Design review of a minibinder against an Enterococcus DUF4435 protein

This site posed a problem of two chemistries. An exposed strand offered backbone hydrogen bonds, which demand exact alignment, while the helices and loops around it presented greasy side chains, bordered by polar ones, that had to be covered without crowding. The target was a DUF4435 domain-containing protein from Enterococcus, possibly a single domain of it. All structures and binding outcomes here came from a predictive model, and none was measured.

Target sequence: MCPLNHPNTIDSISNRSNSNNKKIIIEIIEETNKQGHSFGAIIDPDYDTLKDIPVIPNLYYYNAHSLETYLVQTSFFEKVLNMISSKTIDNKEAIEIRSFLYEVGEVLGLLRVCNQQKIINRHVGCNKLKVEKFFLKNKKVIQSDKNIRKYIQSIWALSQEEADLFMKNIDKNRGQIDPKYLCHGHDLFSILEVITGSTIIPIKKGVAYCEDHIFQLFMAYFSSYGRTKVFPDSFVDDLITQKVPHLEVIQ

Starting binder sequence: MKILSDEEVLELIEKYNKKAKKESGGVNFFVLTDKGALLFPKTEEDVKVLEELVKNGKIKIVGVIFLS

Predicted complex (target, then binder):
């Protein structure tokens, strides 16, 4: 009996956030519930916190925007940074890097939520945004609101009124929403990709990490950790929720 | 980073599920999937459901996380 060939990687982060994948898991749980099984699943709440999330038996949600966002807040973050970095990153510096990711990711998340809530009379493409436009190169410093406005106005062809609406929402809501529910996992890992190989997270010459590679390190560490160590019961309580907090942009 | 075949992962799940069932009767591991979801069978019957899902190609297992 020959073992089947495996893909050498997990699907890309963008493929994992595909709404079709989430729908497939929900259908599986609905079917197994009908058959009387207790089989459970944990899925991304994404921004569904902006509306009522259906309560389905045996279906749970990560206690964060997504698995990716959840992983960034865990102790795995420091471990993965040290697997990537050519220099030791201590706990204090790992916390500072995480806070920087949240500060930038918060702005990106607010833009995504504002677009989803249709604060202007049209849809804009949040996937067109380049995360590196939201911070200063080689520094843990977020870009100025003036430059953020200029960038989004240009890339989305916003009128002055439309740009005002986005920037007012950023100003009012910044610091008001727990970043683990607001920051999009793809954005956090895109920022990690940009700062990996910078003075923030230096790497060896000739080595490169893309966001998918970085995510795969988290997943390998997460799964490897479970194979060699037992998680406490409180870990499960921390990981999941049956009720995701309602996320509302303050106008 | 280790990549296991689906059969190897299912064998590990079965082994640890038998041990944990004897001790706890509850959720004893998570299965990481290619769909971005964690799955957790709670009984031996649920493990057979998981095996069927993998055999039918509905999901691929990319890792296992063991609990207590």
């Amino acid at each position: 009996m020959c073992p089947l060939n495996h893909p050498n990687t997990i699907d890309s982060i963008s493929n994992r956030s595909n709404s079709n994948n989430k729908k497939i898991i929900i259908e599986i749980i609905e079917e197994t519930n009908k058959q009387g099984h207790s089989f459970g699943a944990i899925i991304d709440p994404d921004y569904d916190t902006l509306k009522d999330i259906p309560v389905i038996p045996n279906l749970y949600y990560y206690n964060a925007h997504s698995l990716e966002t959840y992983l960034v807040q865990t102790s795995f973050f420091e471990k993965v940074l040290n697997m990537i970095s050519s220099k030791t990153i201590d706990n204090k510096e790992a916390i500072e890097i995480r806070s920087f990711l949240y500060e930038v990711g918060e702005v990106l998340g607010l833009l995504r939520v504002c677009n989803q809530q249709k604060i202007i009379n049209r849809h804009v493409g949040c996937n067109k945004l380049k995360v590196e436009k939201f911070f200063l190169k080689n520094k843990k410093v977020i870009q100025s609101d003036k430059n953020i406005r200029k960038y989004i106005q240009s890339i989305w062809a916003l009128s002055q009124e439309e740009a005002d609406l986005f920037m007012k929402n950023i100003d009012k809501n910044r610091g008001q929403i727990d970043p683990k529910y607001l920051c999009h996992g793809h954005d956090l890992f895109s920022i990690l990709e940009v700062i990996t190989g910078s003075t923030i997270i230096p790497i060896k010459k000739g080595v490169a990490y893309c966001e998918d590679h970085i995510f795969q390190l988290f997943m390998a560490y997460f799964s490897s950790y479970g194979r060699t160590k037992v998680f406490p019961d409180s870990f499960v309580d921390d990981l999941i929720t049956q009720k995701v907090p309602h996320l509302e942009v303050i106008q | 980073m280790k990549i296991l075949s689906d059969e190897e992962v299912l064998e590990l799940i079965e082994k640890y599920n038998k041990k944990a069932k004897k001790e706890s009767g509850g959720v004893n591991f998570f299965v990481l999937t290619d769909k971005g979801a964690l799955l957790f069978p709670k009984t031996e019957e649920d493990v057979k459901v998981l095996e069927e899902l993998v055999k039918n190609g509905k999901i691929k297992i990319v890792g296992v996380i063991f609990l207590s």

The 68-residue binder began with its second strand paired against the target's strand at G40 to I42. Each mutant was built on the best design so far, called the working design, and compared with it.

The first mutant carried F40L in the binder's second strand. F40 had made a backbone hydrogen bond with target G40 and lain against G40, A41, I42 and Y60. With this replacement, the binder was predicted to bind far worse. The pose shifted and leucine held no consistent contact, even through its backbone. The broad ring had probably helped keep the paired strands aligned.

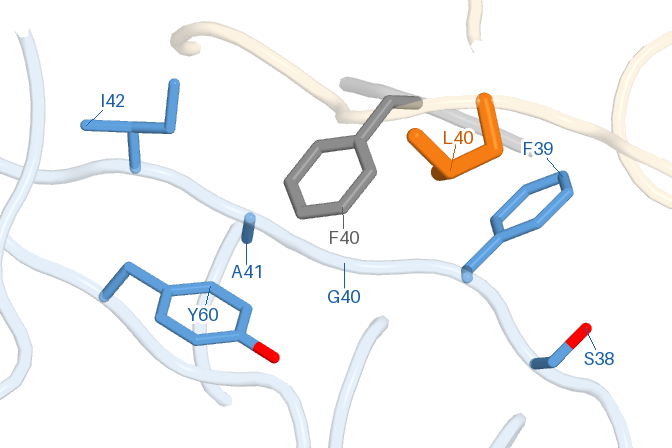
F40L near target G40, A41, I42 and Y60, with the old side chain gray, the new one orange and target residues blue. The close-ups each come from a single predicted structure, whose polar contacts are dashed; the text goes by what most predictions agree on, which may be fewer bonds.

F30L changed a residue in the binder's first strand that had touched target I42, V236 and L239. Predicted engagement was impaired. The binder adopted a different pose, with leucine against target F222 and F231. The smaller side chain may have been unable to fill the space that supported the original arrangement.

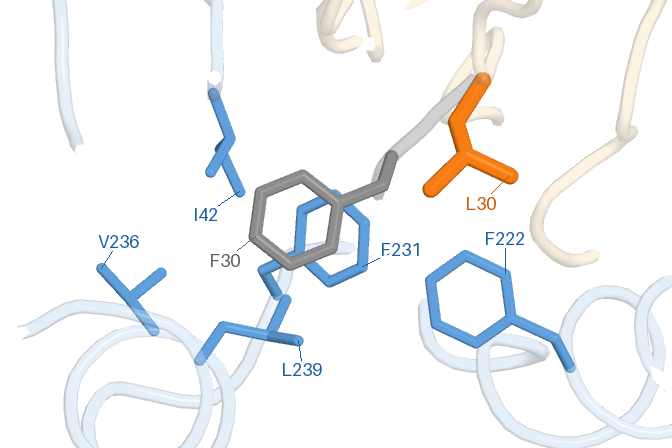
F30L with target I42, F222, F231, V236 and L239.

L39A shortened a second-strand side chain that had rested on target F39 and A41. Modelled affinity fell sharply, and the binder could not be placed reliably. A lone methyl group probably left too much of this hydrophobic patch uncovered.

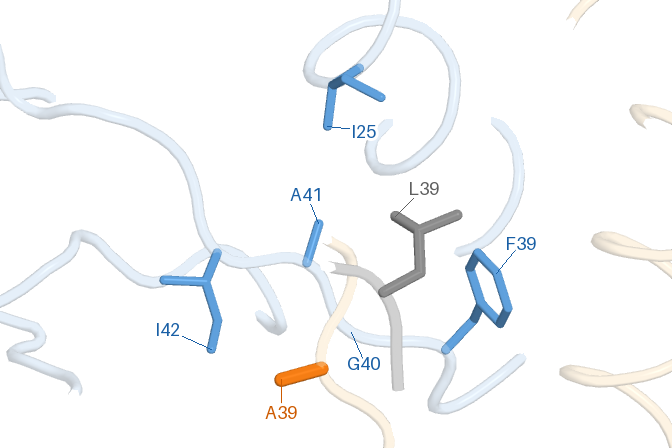
L39A with target I25, F39 and A41.

L32F put a ring in the binder's first strand, where leucine had touched target M219. The computed effect on binding was essentially nil. Phenylalanine reached target L67 and F222 as well as M219, so there was evidently room for a ring, but the wider contact brought no clear benefit. The working design kept leucine.

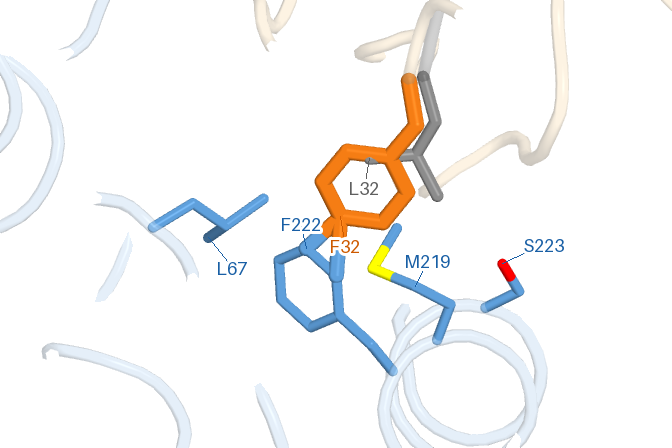
L32F with target L67, M219 and F222.

G63N added a side chain in the binder's third strand, where glycine had only grazed target S223. Predicted binding stayed about the same. Asparagine formed a hydrogen bond to S223, while binder F30 and L67 lost touch with target V236. The new bond may have done little more than replace bonds to water, and it was not carried forward.

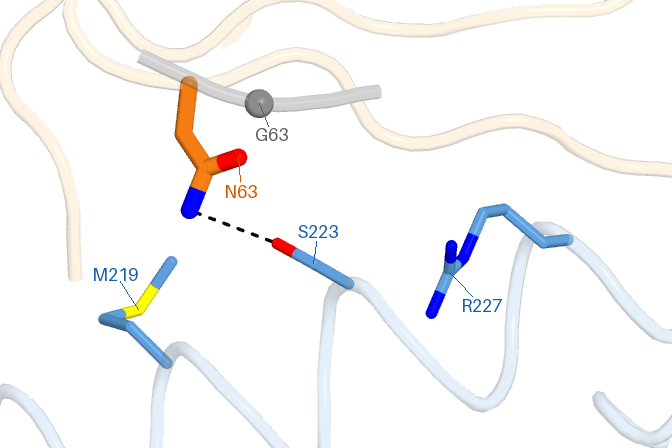
G63N with target M219, S223 and R227.

A37L enlarged a second-strand residue that had sat against target I25. In the model, this left the binder much worse at binding, with no dependable placement. The likely reason was crowding, since a methyl group can fit between closely apposed surfaces where a branched chain would force them apart.

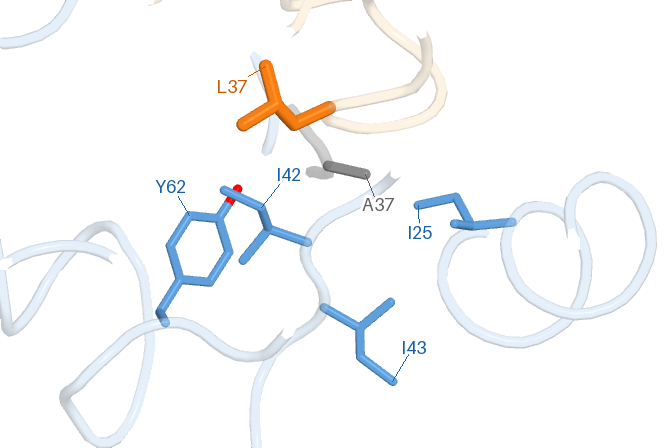
A37L with target I25, I42, I43 and Y62.

The next mutant combined L39F and V64A. Binder L39 had contacted target F39 and A41, while V64, in the third strand, had just brushed target S223. Together they were predicted to weaken binding greatly, and no trustworthy pose emerged. The ring may have been too bulky, or the smaller alanine may have loosened the binder's own structure, but the two effects could not be separated.

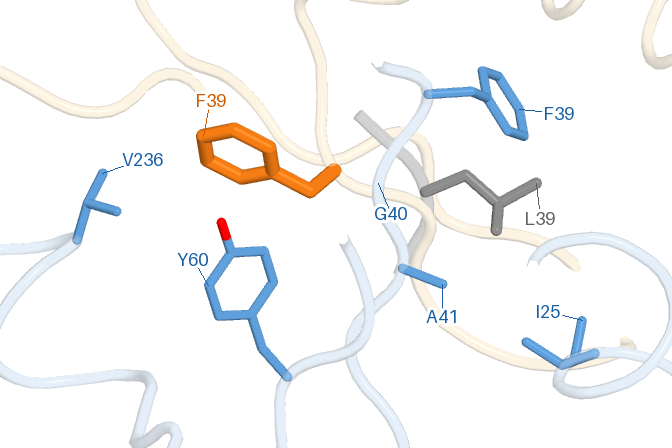
L39F with target I25, F39, G40 and A41.

L32Y returned to the binder leucine that had touched target M219. Predicted engagement was enhanced, and this mutant became the working design. Tyrosine kept M219 and added target R16, L67 and F215. Because phenylalanine had made no difference here, the hydroxyl probably mattered, perhaps by suiting the border between hydrophobic and polar surface.

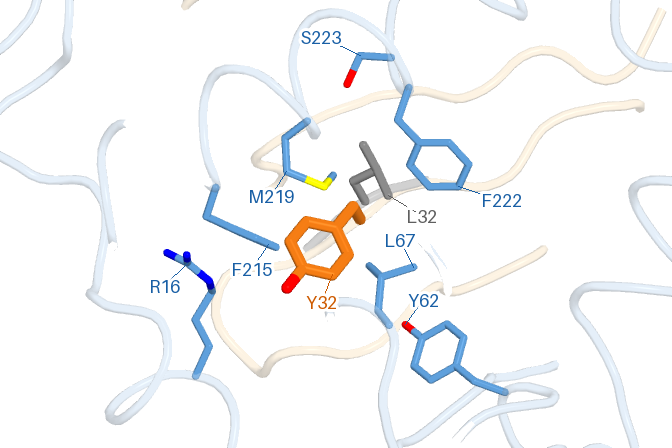
L32Y with target R16, L67, F215 and M219.

L67I altered the binder's terminal loop, where leucine had leaned on target F231. Modelled affinity was roughly retained. Isoleucine touched both F231 and V236, while binder F30 lost target L239. This looked like an even exchange of hydrophobic contacts, and leucine stayed.

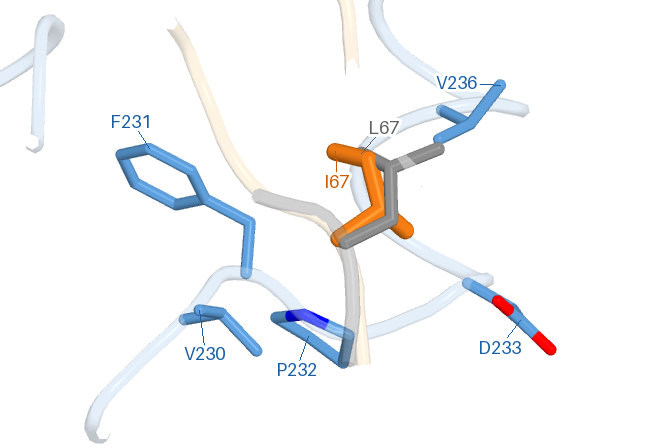
L67I with target V230, F231, P232 and V236.

D46K and L50N were made together in the binder's second helix. D46 had hydrogen-bonded to the side chain of target S38 and the backbone of S38 and F39, and both binder residues had lain against F39. The computed effect was strongly unfavorable. The pose changed, and neither new residue kept a stable contact. Lysine cannot accept hydrogen bonds as aspartate does, and asparagine is a poor cover for an aromatic ring, so either could have been responsible.

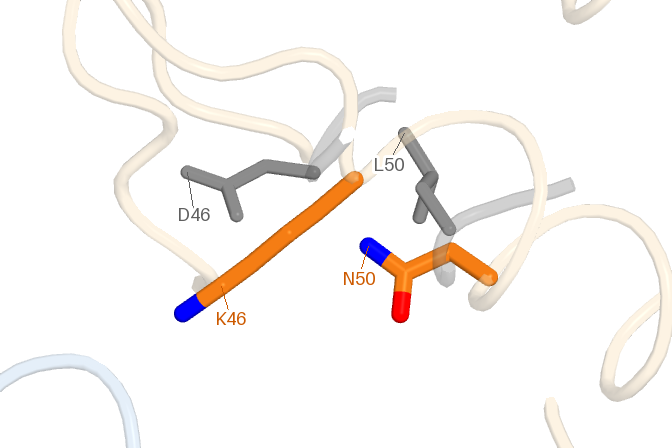
The binder replacements D46K and L50N in close-up.

P41D changed the loop just after the binder's second strand, where proline had rested on target F39. Introducing it lowered predicted binding substantially. Aspartate formed a salt bridge with target R227, but in a different pose. Proline had probably supplied both a rigid exit from the strand and a nonpolar face for F39, and the charge pair did not compensate.

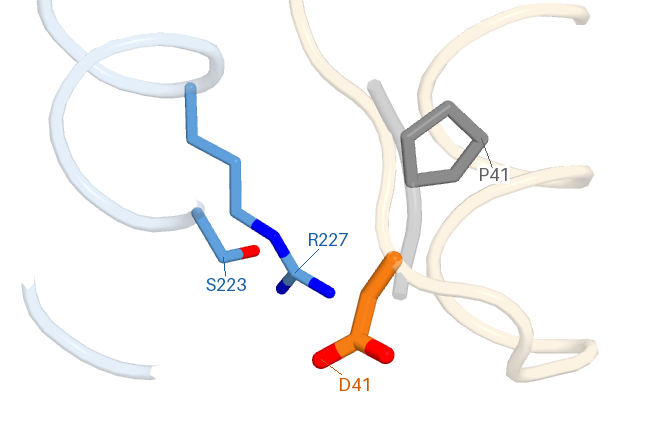
P41D with target S223 and R227.

Another mutant paired K35A with G63H. Binder K35, in the loop before the second strand, had touched target N21, I24 and I25, while G63 had no persistent contact. The pair appeared to leave the binder better at binding in the model, and both replacements entered the working design. The pose shifted, alanine kept only N21, and histidine met target F215 and Q216, hydrogen-bonding to the latter. Binder D34 also gained a salt bridge with target R16. Histidine may have offered a flat surface that asparagine had lacked, or removing the lysine may have eased the approach to R16, but neither replacement was tested alone.

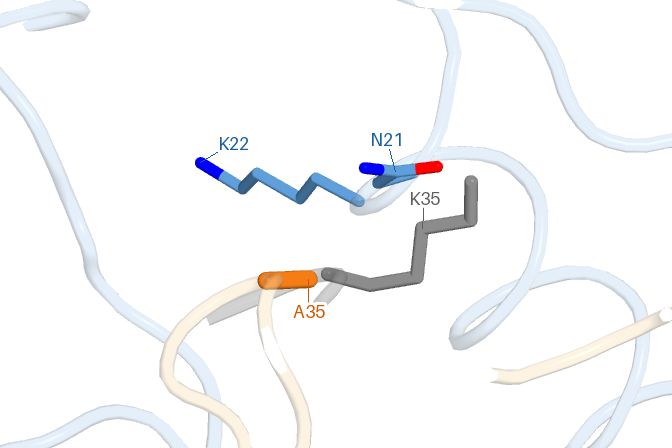
K35A with target N21 and K22.

L38Y changed the middle of the binder's second strand. Leucine had touched target I42, Y62, L67 and F222, and its backbone had hydrogen-bonded to I42 and Y62. With this replacement, binding was expected to be far worse. Tyrosine kept the strand pairing with I42 but lost the L67 contact and the hydrogen bond to Y62, while binder Y32 lost target F215. The pocket was probably too tight, or too nonpolar, for a phenol.

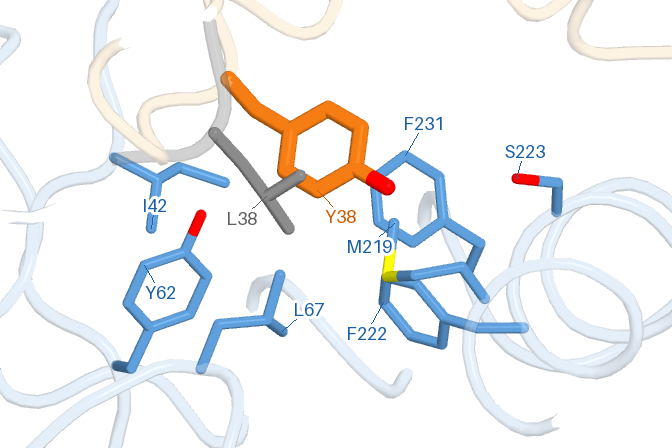
L38Y with target I42, Y62, L67 and F222.

N17R altered the binder's first helix, where asparagine had made no lasting contact with the target. Predicted engagement improved, and the replacement joined the working design. Arginine made no lasting contact either, although binder F30 gained target M219 and binder K60 gained target R16. The contacts did not explain the result. Arginine favors helices more than asparagine does, so an effect on the binder's own fold was possible.

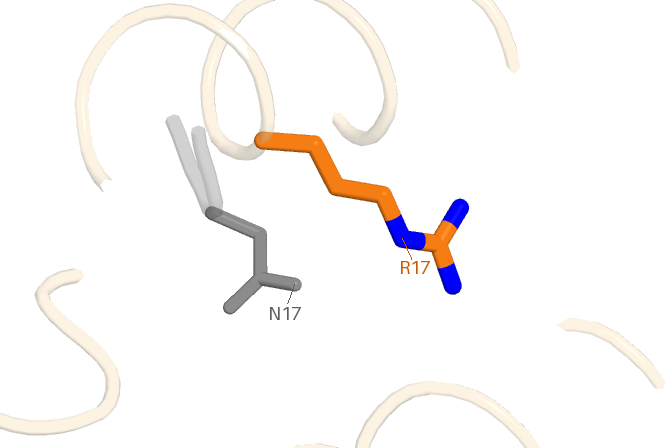
The binder replacement N17R in close-up.

L67F enlarged the binder leucine that by then touched target S223 and F231. Modelled affinity was about unchanged. Phenylalanine added target F222 and G226, while binder F30 lost target M219. As with isoleucine, gains and losses seemed to balance, and leucine was kept.

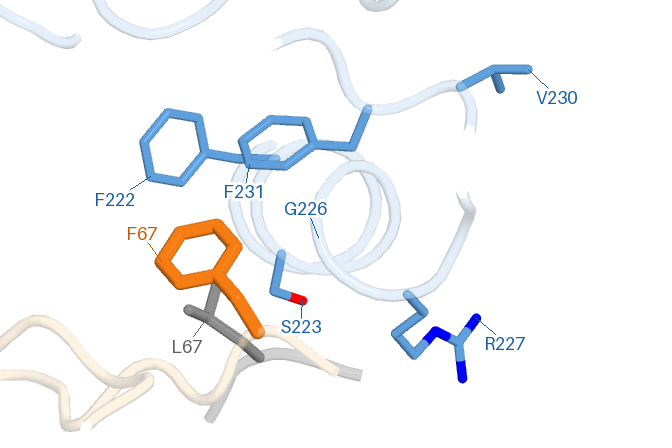
L67F with target F222, S223, G226 and F231.

The best design overall carried N17R, L32Y, K35A and G63H. It was predicted to bind far better than the starting binder, and its interface was modelled with confidence. In that complex, the binder's Y32 also hydrogen-bonded to target E68.

Final binder sequence: MKILSDEEVLELIEKYRKKAKKESGGVNFFVYTDAGALLFPKTEEDVKVLEELVKNGKIKIVHVIFLS

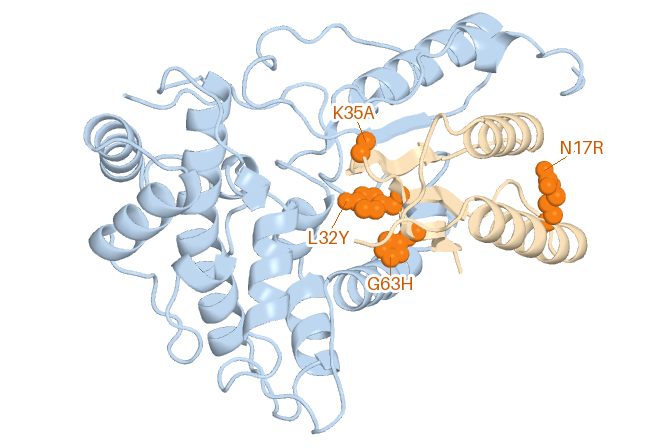
The whole final complex, with the target pale blue, the binder pale orange and side chains that differ from the start as orange spheres.

The predictions favored a binder that paired closely with the target's G40 to I42 strand and preserved the side chains along that pairing. On the binder, this meant a small residue at 37 against target I25, leucine at 38 among target I42, Y62, L67 and F222, leucine at 39 against target F39 and A41, and phenylalanine at 40 beside target Y60. They also favored covering target F39 with binder P41 and L50, and keeping binder D46 to accept hydrogen bonds from that loop, although D46 and L50 were only changed together.

Toward the target's F215 to F231 surface, the model preferred phenylalanine at binder position 30 and tyrosine at 32, along with histidine at 63 when accompanied by alanine at 35. Arginine at 17 was favored for unclear reasons, and position 67 accepted each of the hydrophobic residues tried. The changes to avoid, by these predictions, were added bulk at binder positions 37 and 38, smaller side chains at 30, 39 and 40, and new charged or polar groups in place of the residues that held target F39.